# Nanobody variants against ribosomal protein uS9

The nanobody covers a patch of β-strands and neighbouring loops on bacterial small ribosomal subunit protein uS9, where charged side chains lie among small polar and hydrophobic ones.

Target sequence: MTKTGQNQDYTHAVGRRKTAVARVRIINDKSKGLNITVNGKDFKEYFPYFQWQETILAPLKVAGRENITISVRVAGGGQRGQADSVGHGISRALLKTDETLRPNLKKEKLLTRDSRKKERKKPGLKKARKAPQWSKR

Starting nanobody: QVQLQESGGGLVQAGGSLRLSCTTSGFTSGFALLSWFRQAPGEEREFVGRIFLRDGSTRYADSVKGRFTISRDNAKNTFYLQMNSLKTEDTAVYYCAAFDNVTFEDYWGQGTQVTVSS

Modelled complex:
């Protein structure tokens, strides 16, 4: 049963860093508190170092999201790469929920890793880019 | 094997109450949330409410807020949707659905019919 054509109760995105890939699911709800789960564990349990936790929280702080539920499936790379991929995926998922976040997420370099690129957007390979509707791991 | 089974549907008069049950089995420790959806004939499936297993918090669609309540009975692996002050517009097939953080998959029950007569 497909989830994307039937309801709007979650938003998903993929984040990447080197070989690490994070599938991110933001549940559109009004629950109290911040709930982030990574591979079935609380994100602080999965990523015990504070610096990795801050990487994951950065897009949420930029977006001002305090009451949100996020589930993540991450694979590949090392733990630092995985934490970076999770942060990237959360940034992309937040952008899908609210495009007005783009300037702030971009200003903090949360949508891309390469800070040496100019503010002008380069298409790169993107001319032929046609993302599949679904990408499974 | 993961299974969800709804029960408790039936015919009820407007203004009445009904309690649906969703019995769950076979989930991993990653069982994260359980949701109720409904679908009236010719309509798209509509979110009704959700309970998060981690902290017991709940969320409801505006159309049912204040009338419907989700609860859990951990001893029976059963979740309930208490529906009060029912309206004819609540007539639908009701589904429970769940998400498991380890498998990263959604699971759906087969549905139970609720019919509210005026």
């Amino acid at each position: 049963m497909t989830k994307t054509g039937q309801n709007q109760d979650y938003t998903h995105a993929v984040g990447r860093r080197k070989t690490a890939v994070a599938r991110v699911r933001i549940i559109n709800d009004k629950s109290k508190g911040l709930n982030i789960t990574v591979n079935g564990k609380d994100f602080k349990e999965y990523f015990p170092y504070f610096q990795w936790q801050e990487t994951i929280l950065a897009p949420l702080k930029v977006a001002g999201r305090e009451n949100i539920t996020i589930s993540v499936r991450v694979a590949g790379g090392g733990q630092r790469g995985q934490a970076d991929s999770v942060g990237h995926g959360i940034s992309r998922a937040l952008l899908k929920t609210d495009e007005t976040l783009r300037p702030n997420l971009k200003k903090e370099k949360l949508l891309t890793r390469d800070s040496r690129k100019k503010e002008r957007k380069k298409p790169g390979l993107k001319k032929a880019r046609k993302a599949p509707q679904w990408s499974k791991r | 094997q993961v299974q969800l089974q709804e029960s408790g549907g039936g015919l009820v008069q407007a203004g009445g109450s009904l309690r649906l049950s969703c019995t769950t089995s076979g989930f991993t420790s990653g069982f994260a949330l359980l949701s109720w959806f409904r679908q009236a004939p010719g309509e798209e499936r509509e979110f009704v409410g959700r309970i998060f297993l981690r902290d017991g918090s709940t969320r409801y669609a505006d159309s049912v807020k204040g009338r419907f309540t989700i609860s859990r009975d951990n001893a029976k692996n059963t979740f309930y949707l208490q529906m009060n002050s029912l309206k004819t517009e609540d007539t639908a097939v009701y589904y429970c659905a769940a998400f498991d953080n380890v498998t990263f998959e959604d699971y759906w029950g087969q549905g139970t019919q609720v019919t509210v007569s005026s």

All structures and binding effects described here are computed, not measured. Residues are numbered sequentially along each chain, not by an antibody scheme. Mutations are always in the binder, whose recognition loops are CDR1, CDR2 and CDR3.

## 1. F104I

Q: Phe104 in CDR3 lies against the target's Arg23, Arg25, Ser71, Val72 and Arg73. What does isoleucine do here?

A: Predicted binding is greatly reduced, and no reliable pose emerges. A smaller, branched side chain probably cannot cover the strands as the flat ring does.

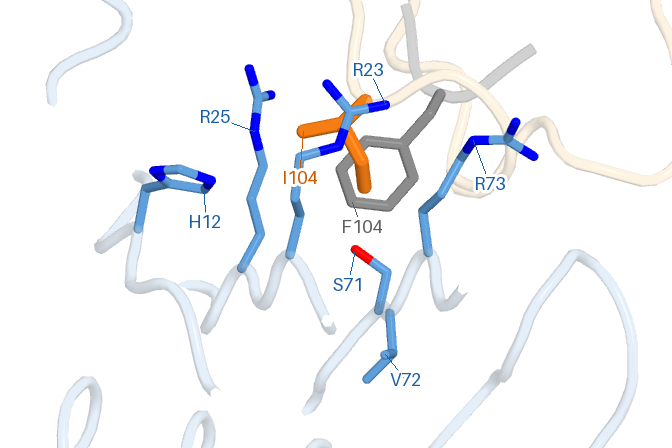
F104I beside target Arg23, Arg25 and Arg73, with the old side chain gray, the new one orange and target residues blue. Here and below, any dashes link polar atoms that lie close in one sampled model; the text follows the consensus of the predictions, so the two can differ.

## 2. F99H

Q: Phe99 in CDR3 rests on target Arg25 and Ser71. How does histidine compare?

A: It is expected to hurt badly, leaving the binder's placement uncertain. Its smaller, more polar ring may pack poorly here.

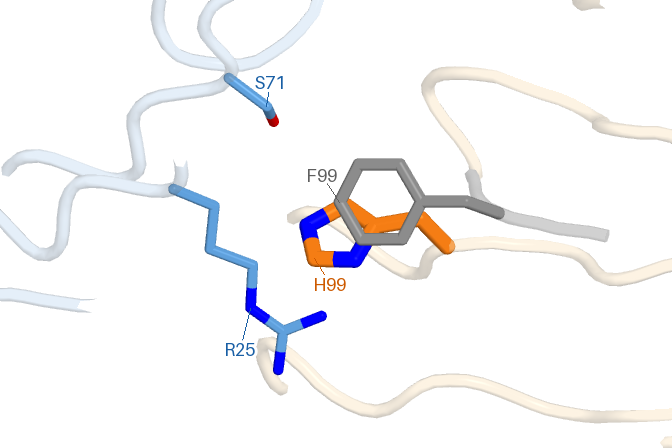
F99H with target Arg25 and Ser71.

## 3. F99N

Q: What if asparagine replaces Phe99 against target Arg25 and Ser71?

A: This design is expected to be a much weaker binder. It has no dependable pose, perhaps because a short amide lacks the ring's broad nonpolar face.

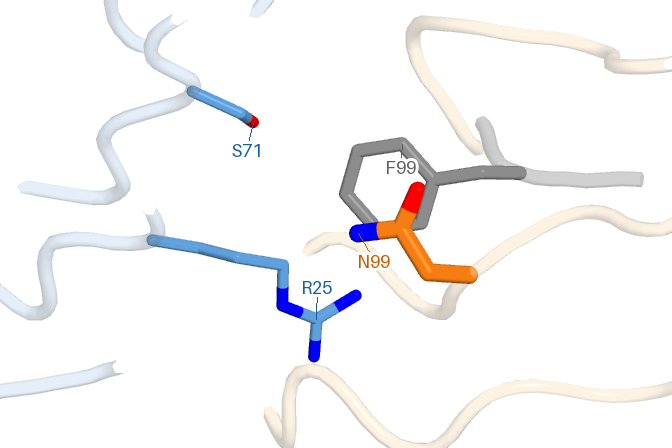
F99N with target Arg25 and Ser71.

## 4. D106K

Q: Asp106 in CDR3 forms a salt bridge with target Arg25. What follows from reversing its charge?

A: Predicted binding falls sharply, and the complex cannot be modelled with confidence. Lysine likely turns attraction to the arginine into repulsion.

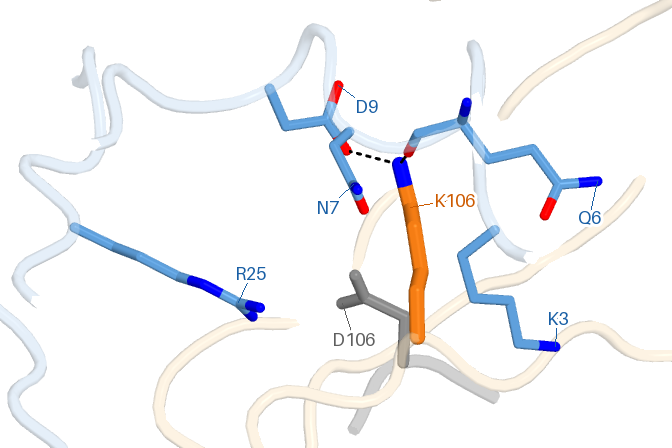
D106K near target Asp9 and Arg25.

## 5. N101E

Q: Asn101 in CDR3 touches target Thr37 and hydrogen-bonds to target Ser71. How does glutamate fare?

A: Predicted binding is improved, and N101E is carried forward. Glu101 keeps those contacts and adds a hydrogen bond to Thr37. Its longer reach probably lets the carboxylate engage both hydroxyls.

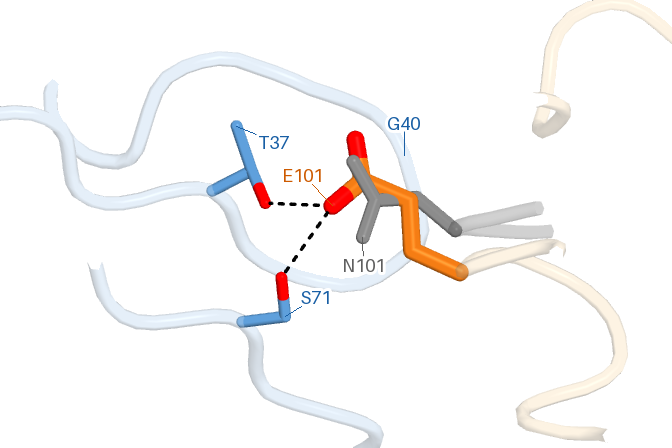
N101E with target Thr37, Gly40 and Ser71.

## 6. F99Y

Q: Tyrosine adds a hydroxyl to Phe99, the ring against target Arg25 and Ser71. What is the effect?

A: It is expected to hurt greatly relative to the N101E design. No trustworthy pose results; the site may lack room or a partner for the hydroxyl.

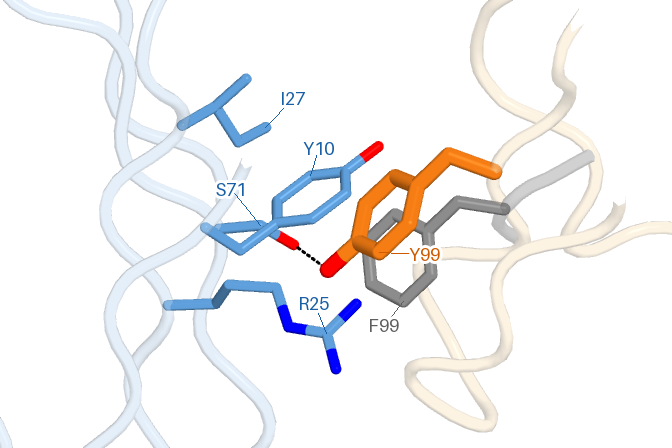
F99Y among target Tyr10, Arg25, Ile27 and Ser71.

## 7. E101T

Q: Glu101 hydrogen-bonds to target Thr37 and Ser71. What happens with threonine?

A: Predicted binding drops steeply, with no clear docking arrangement. Threonine can form hydrogen bonds but is probably too short to span these partners.

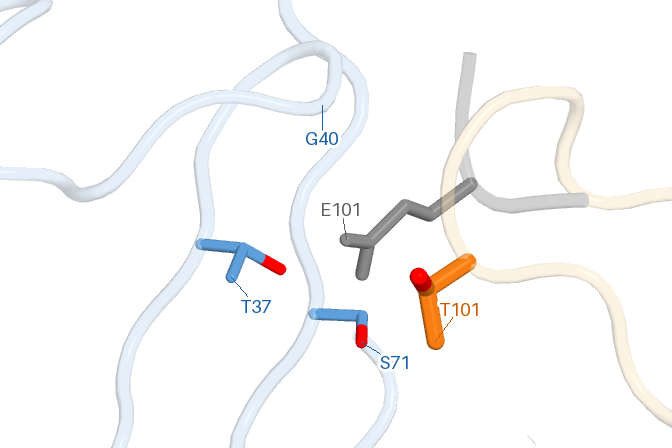
E101T with target Thr37, Gly40 and Ser71.

## 8. V102W

Q: Val102 in CDR3 hydrogen-bonds through its backbone to target Arg73. What does tryptophan change?

A: The design is expected to be a far weaker binder, and its pose is unresolved. The backbone contact alone does not explain this, though the bulky ring might crowd the target or reshape the loop.

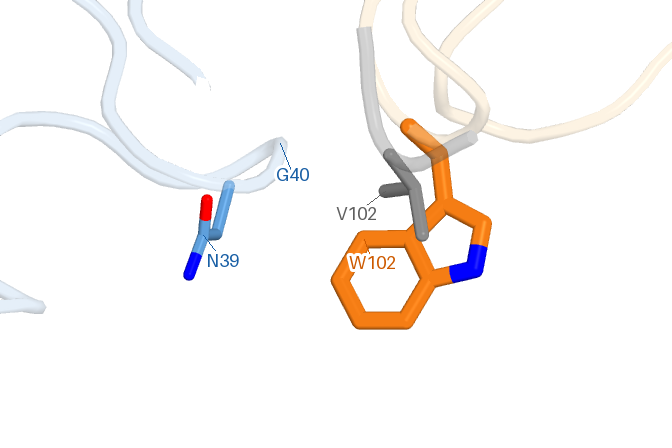
V102W near target Asn39 and Gly40.

## 9. E101D

Q: How does aspartate do in place of Glu101, which bonds to target Thr37 and Ser71?

A: Predicted binding is much reduced, and no convincing complex emerges. The charge is the same but the chain is one carbon shorter, suggesting that reach matters.

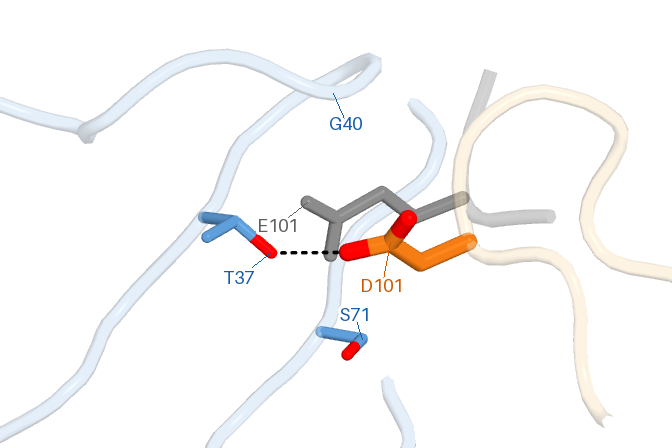
E101D with target Thr37, Gly40 and Ser71.

## 10. F99L

Q: What if leucine takes over from Phe99 against target Arg25 and Ser71?

A: A large loss of binding is predicted, without a reliable pose. Hydrophobicity alone seems insufficient: the substitutions here point to a need for phenylalanine's size, flatness and nonpolar edge.

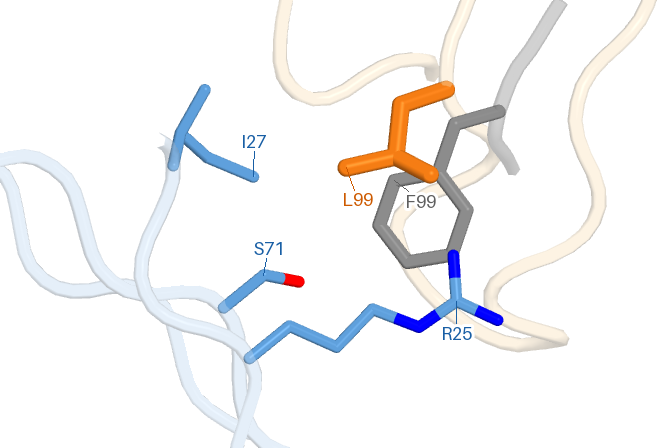
F99L with target Arg25, Ile27 and Ser71.

## 11. E101L

Q: Glu101 touches target Thr37 and hydrogen-bonds to it and to Ser71. How does leucine compare?

A: It is expected to hurt severely, and the binding mode becomes uncertain. The likely reason is that leucine's side chain cannot bond to either hydroxyl.

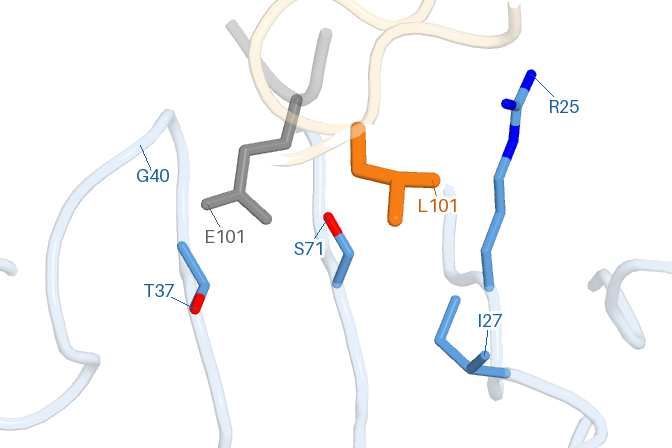
E101L near target Thr37, Gly40 and Ser71.

## 12. L33Y

Q: In the best design so far, Leu33 in CDR1 only grazes target Ile27. What does tyrosine do?

A: This design is expected to be a much stronger binder, so L33Y joins N101E. Tyr33 sits against Ile27 and hydrogen-bonds to target Arg25, probably suiting a spot that is part hydrophobic and part polar. Elsewhere, the backbone hydrogen bond to target Arg73 shifts from binder Val102 to Thr103, and binder Phe52 loses contact with target Asp29.

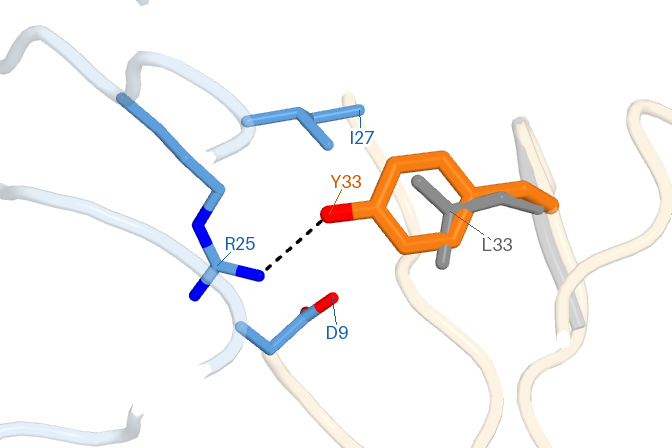
L33Y with target Asp9, Arg25 and Ile27.

## 13. F52I

Q: Phe52 in CDR2 leans on target Ile27. How does isoleucine fare?

A: It is expected to help, and F52I is kept too. Ile52 still meets Ile27, while binder Asp55 gains packing and backbone-mediated hydrogen bonds with target Lys32. The smaller side chain may let CDR2 settle closer, although binder Glu101 no longer touches target Gly40.

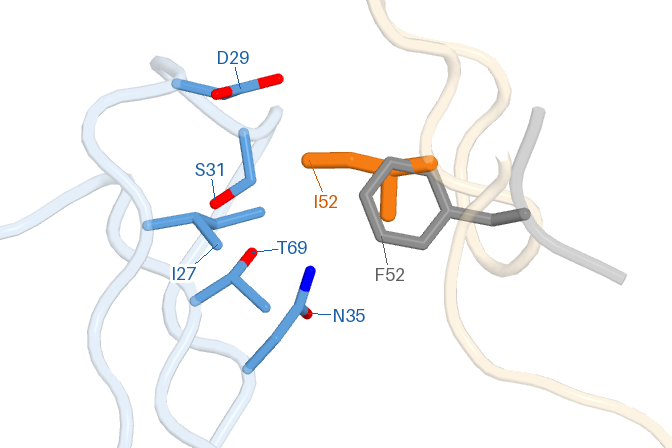
F52I near target Ile27, Asp29 and Thr69.

## 14. R59K

Q: Arg59 in CDR2 lies against target Asn28 and Asp29, forming a salt bridge with the latter. What changes with lysine?

A: Predicted binding is reduced. Lys59 still touches Asp29 but loses the bridge and the Asn28 contact, and binder Phe37 leaves target Asp9. Arginine's longer, broader head probably fits this loop better.

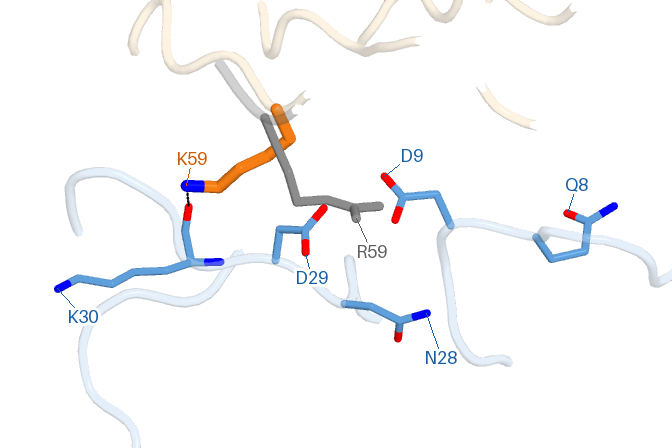
R59K near target Asp9, Asn28 and Asp29.

## 15. Y33E

Q: Tyr33 hydrogen-bonds to target Arg25 and covers target Ile27. What does glutamate do there?

A: Expected binding is far weaker, with no dependable pose. Glutamate could in principle pair with arginine, but it likely cannot replace the ring's reach and hydrophobic packing.

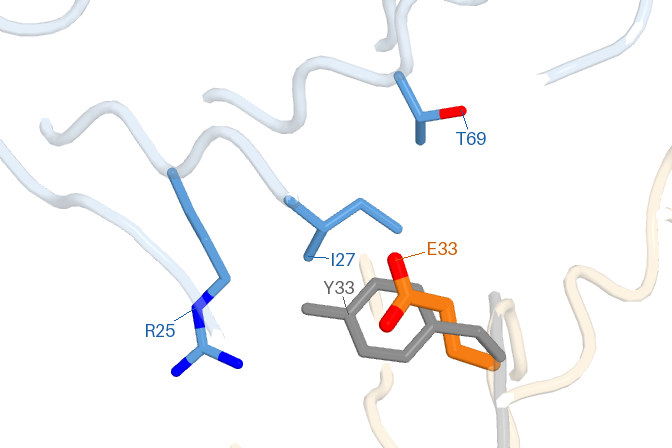
Y33E laid onto the earlier design's pose, with target Arg25, Ile27 and Thr69.

## 16. D106E

Q: Asp106 pairs with target Arg25. What is the effect of lengthening it to glutamate?

A: Predicted binding is greatly reduced. The salt bridge survives, and target Asp9 gains a bridge to binder Arg59 while losing contact with binder Phe37. These changes do not explain so large a drop.

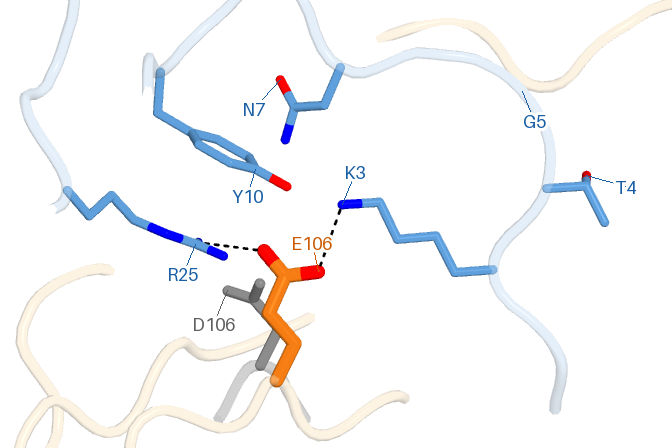
D106E near target Tyr10 and Arg25.

## 17. R59Y

Q: Arg59 touches target Asn28 and pairs with target Asp29. How does tyrosine compare?

A: The design is expected to be a much weaker binder. Tyr59 finds no consistent partner, and binder Ile52 comes away from target Ile27. A neutral ring seems a poor match for the loop's aspartate.

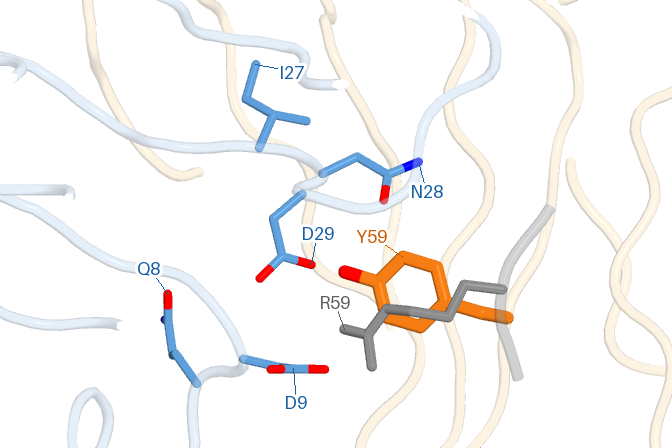
R59Y near target Ile27, Asn28 and Asp29.

## 18. R54A

Q: Arg54 in CDR2 forms a salt bridge with target Asp42. What happens with alanine?

A: It is expected to hurt. Ala54 touches target Asn35, binder Ile52 reaches target Thr69, and target Asp9 trades contact with binder Phe37 for a bridge to Arg59. These gains apparently do not offset losing the Asp42 pairing.

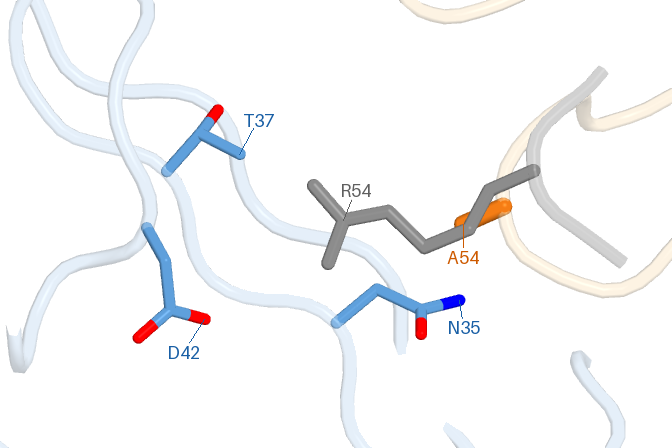
R54A with target Asn35, Thr37 and Asp42.

## The best design and what the target wants

The best design overall carries L33Y+F52I+N101E. It is expected to be a much stronger binder than the start, and its interface is modelled with confidence.

Final sequence: QVQLQESGGGLVQAGGSLRLSCTTSGFTSGFAYLSWFRQAPGEEREFVGRIILRDGSTRYADSVKGRFTISRDNAKNTFYLQMNSLKTEDTAVYYCAAFDEVTFEDYWGQGTQVTVSS

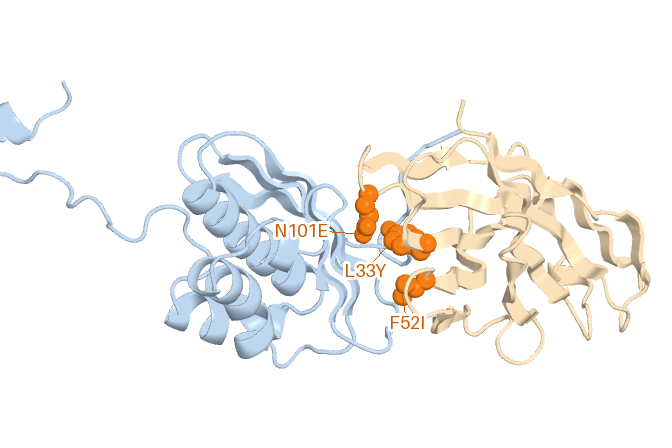
The final complex, target pale blue and binder pale orange, with the side chains changed by L33Y+F52I+N101E as orange spheres.

On the target's strands, the predictions favor aromatic cover: binder Phe99 over Arg25 and Ser71, binder Phe104 across Arg23, Val24 and Ser71 to Arg73, and binder Tyr33 on Ile27 with a hydrogen bond to Arg25. At binder position 52, also against Ile27, they prefer the more compact isoleucine to phenylalanine.

They also favor acids of particular lengths: glutamate at 101 for target Thr37 and Ser71, but aspartate at 106 for target Arg25. Facing the target's loops, they favor arginines at 54 and 59, paired with Asp42 and Asp29 respectively. Binder Arg50, which is not varied, forms modelled salt bridges with target Asp9 and Asp29.

The predictions argue against replacing the binder's Phe99, Phe104 or Tyr33, placing tryptophan at 102, and removing or reversing paired charges. Even conservative swaps (F99Y, E101D, D106E and R59K) reduce predicted binding, so this surface appears to select for length and shape as well as chemical class.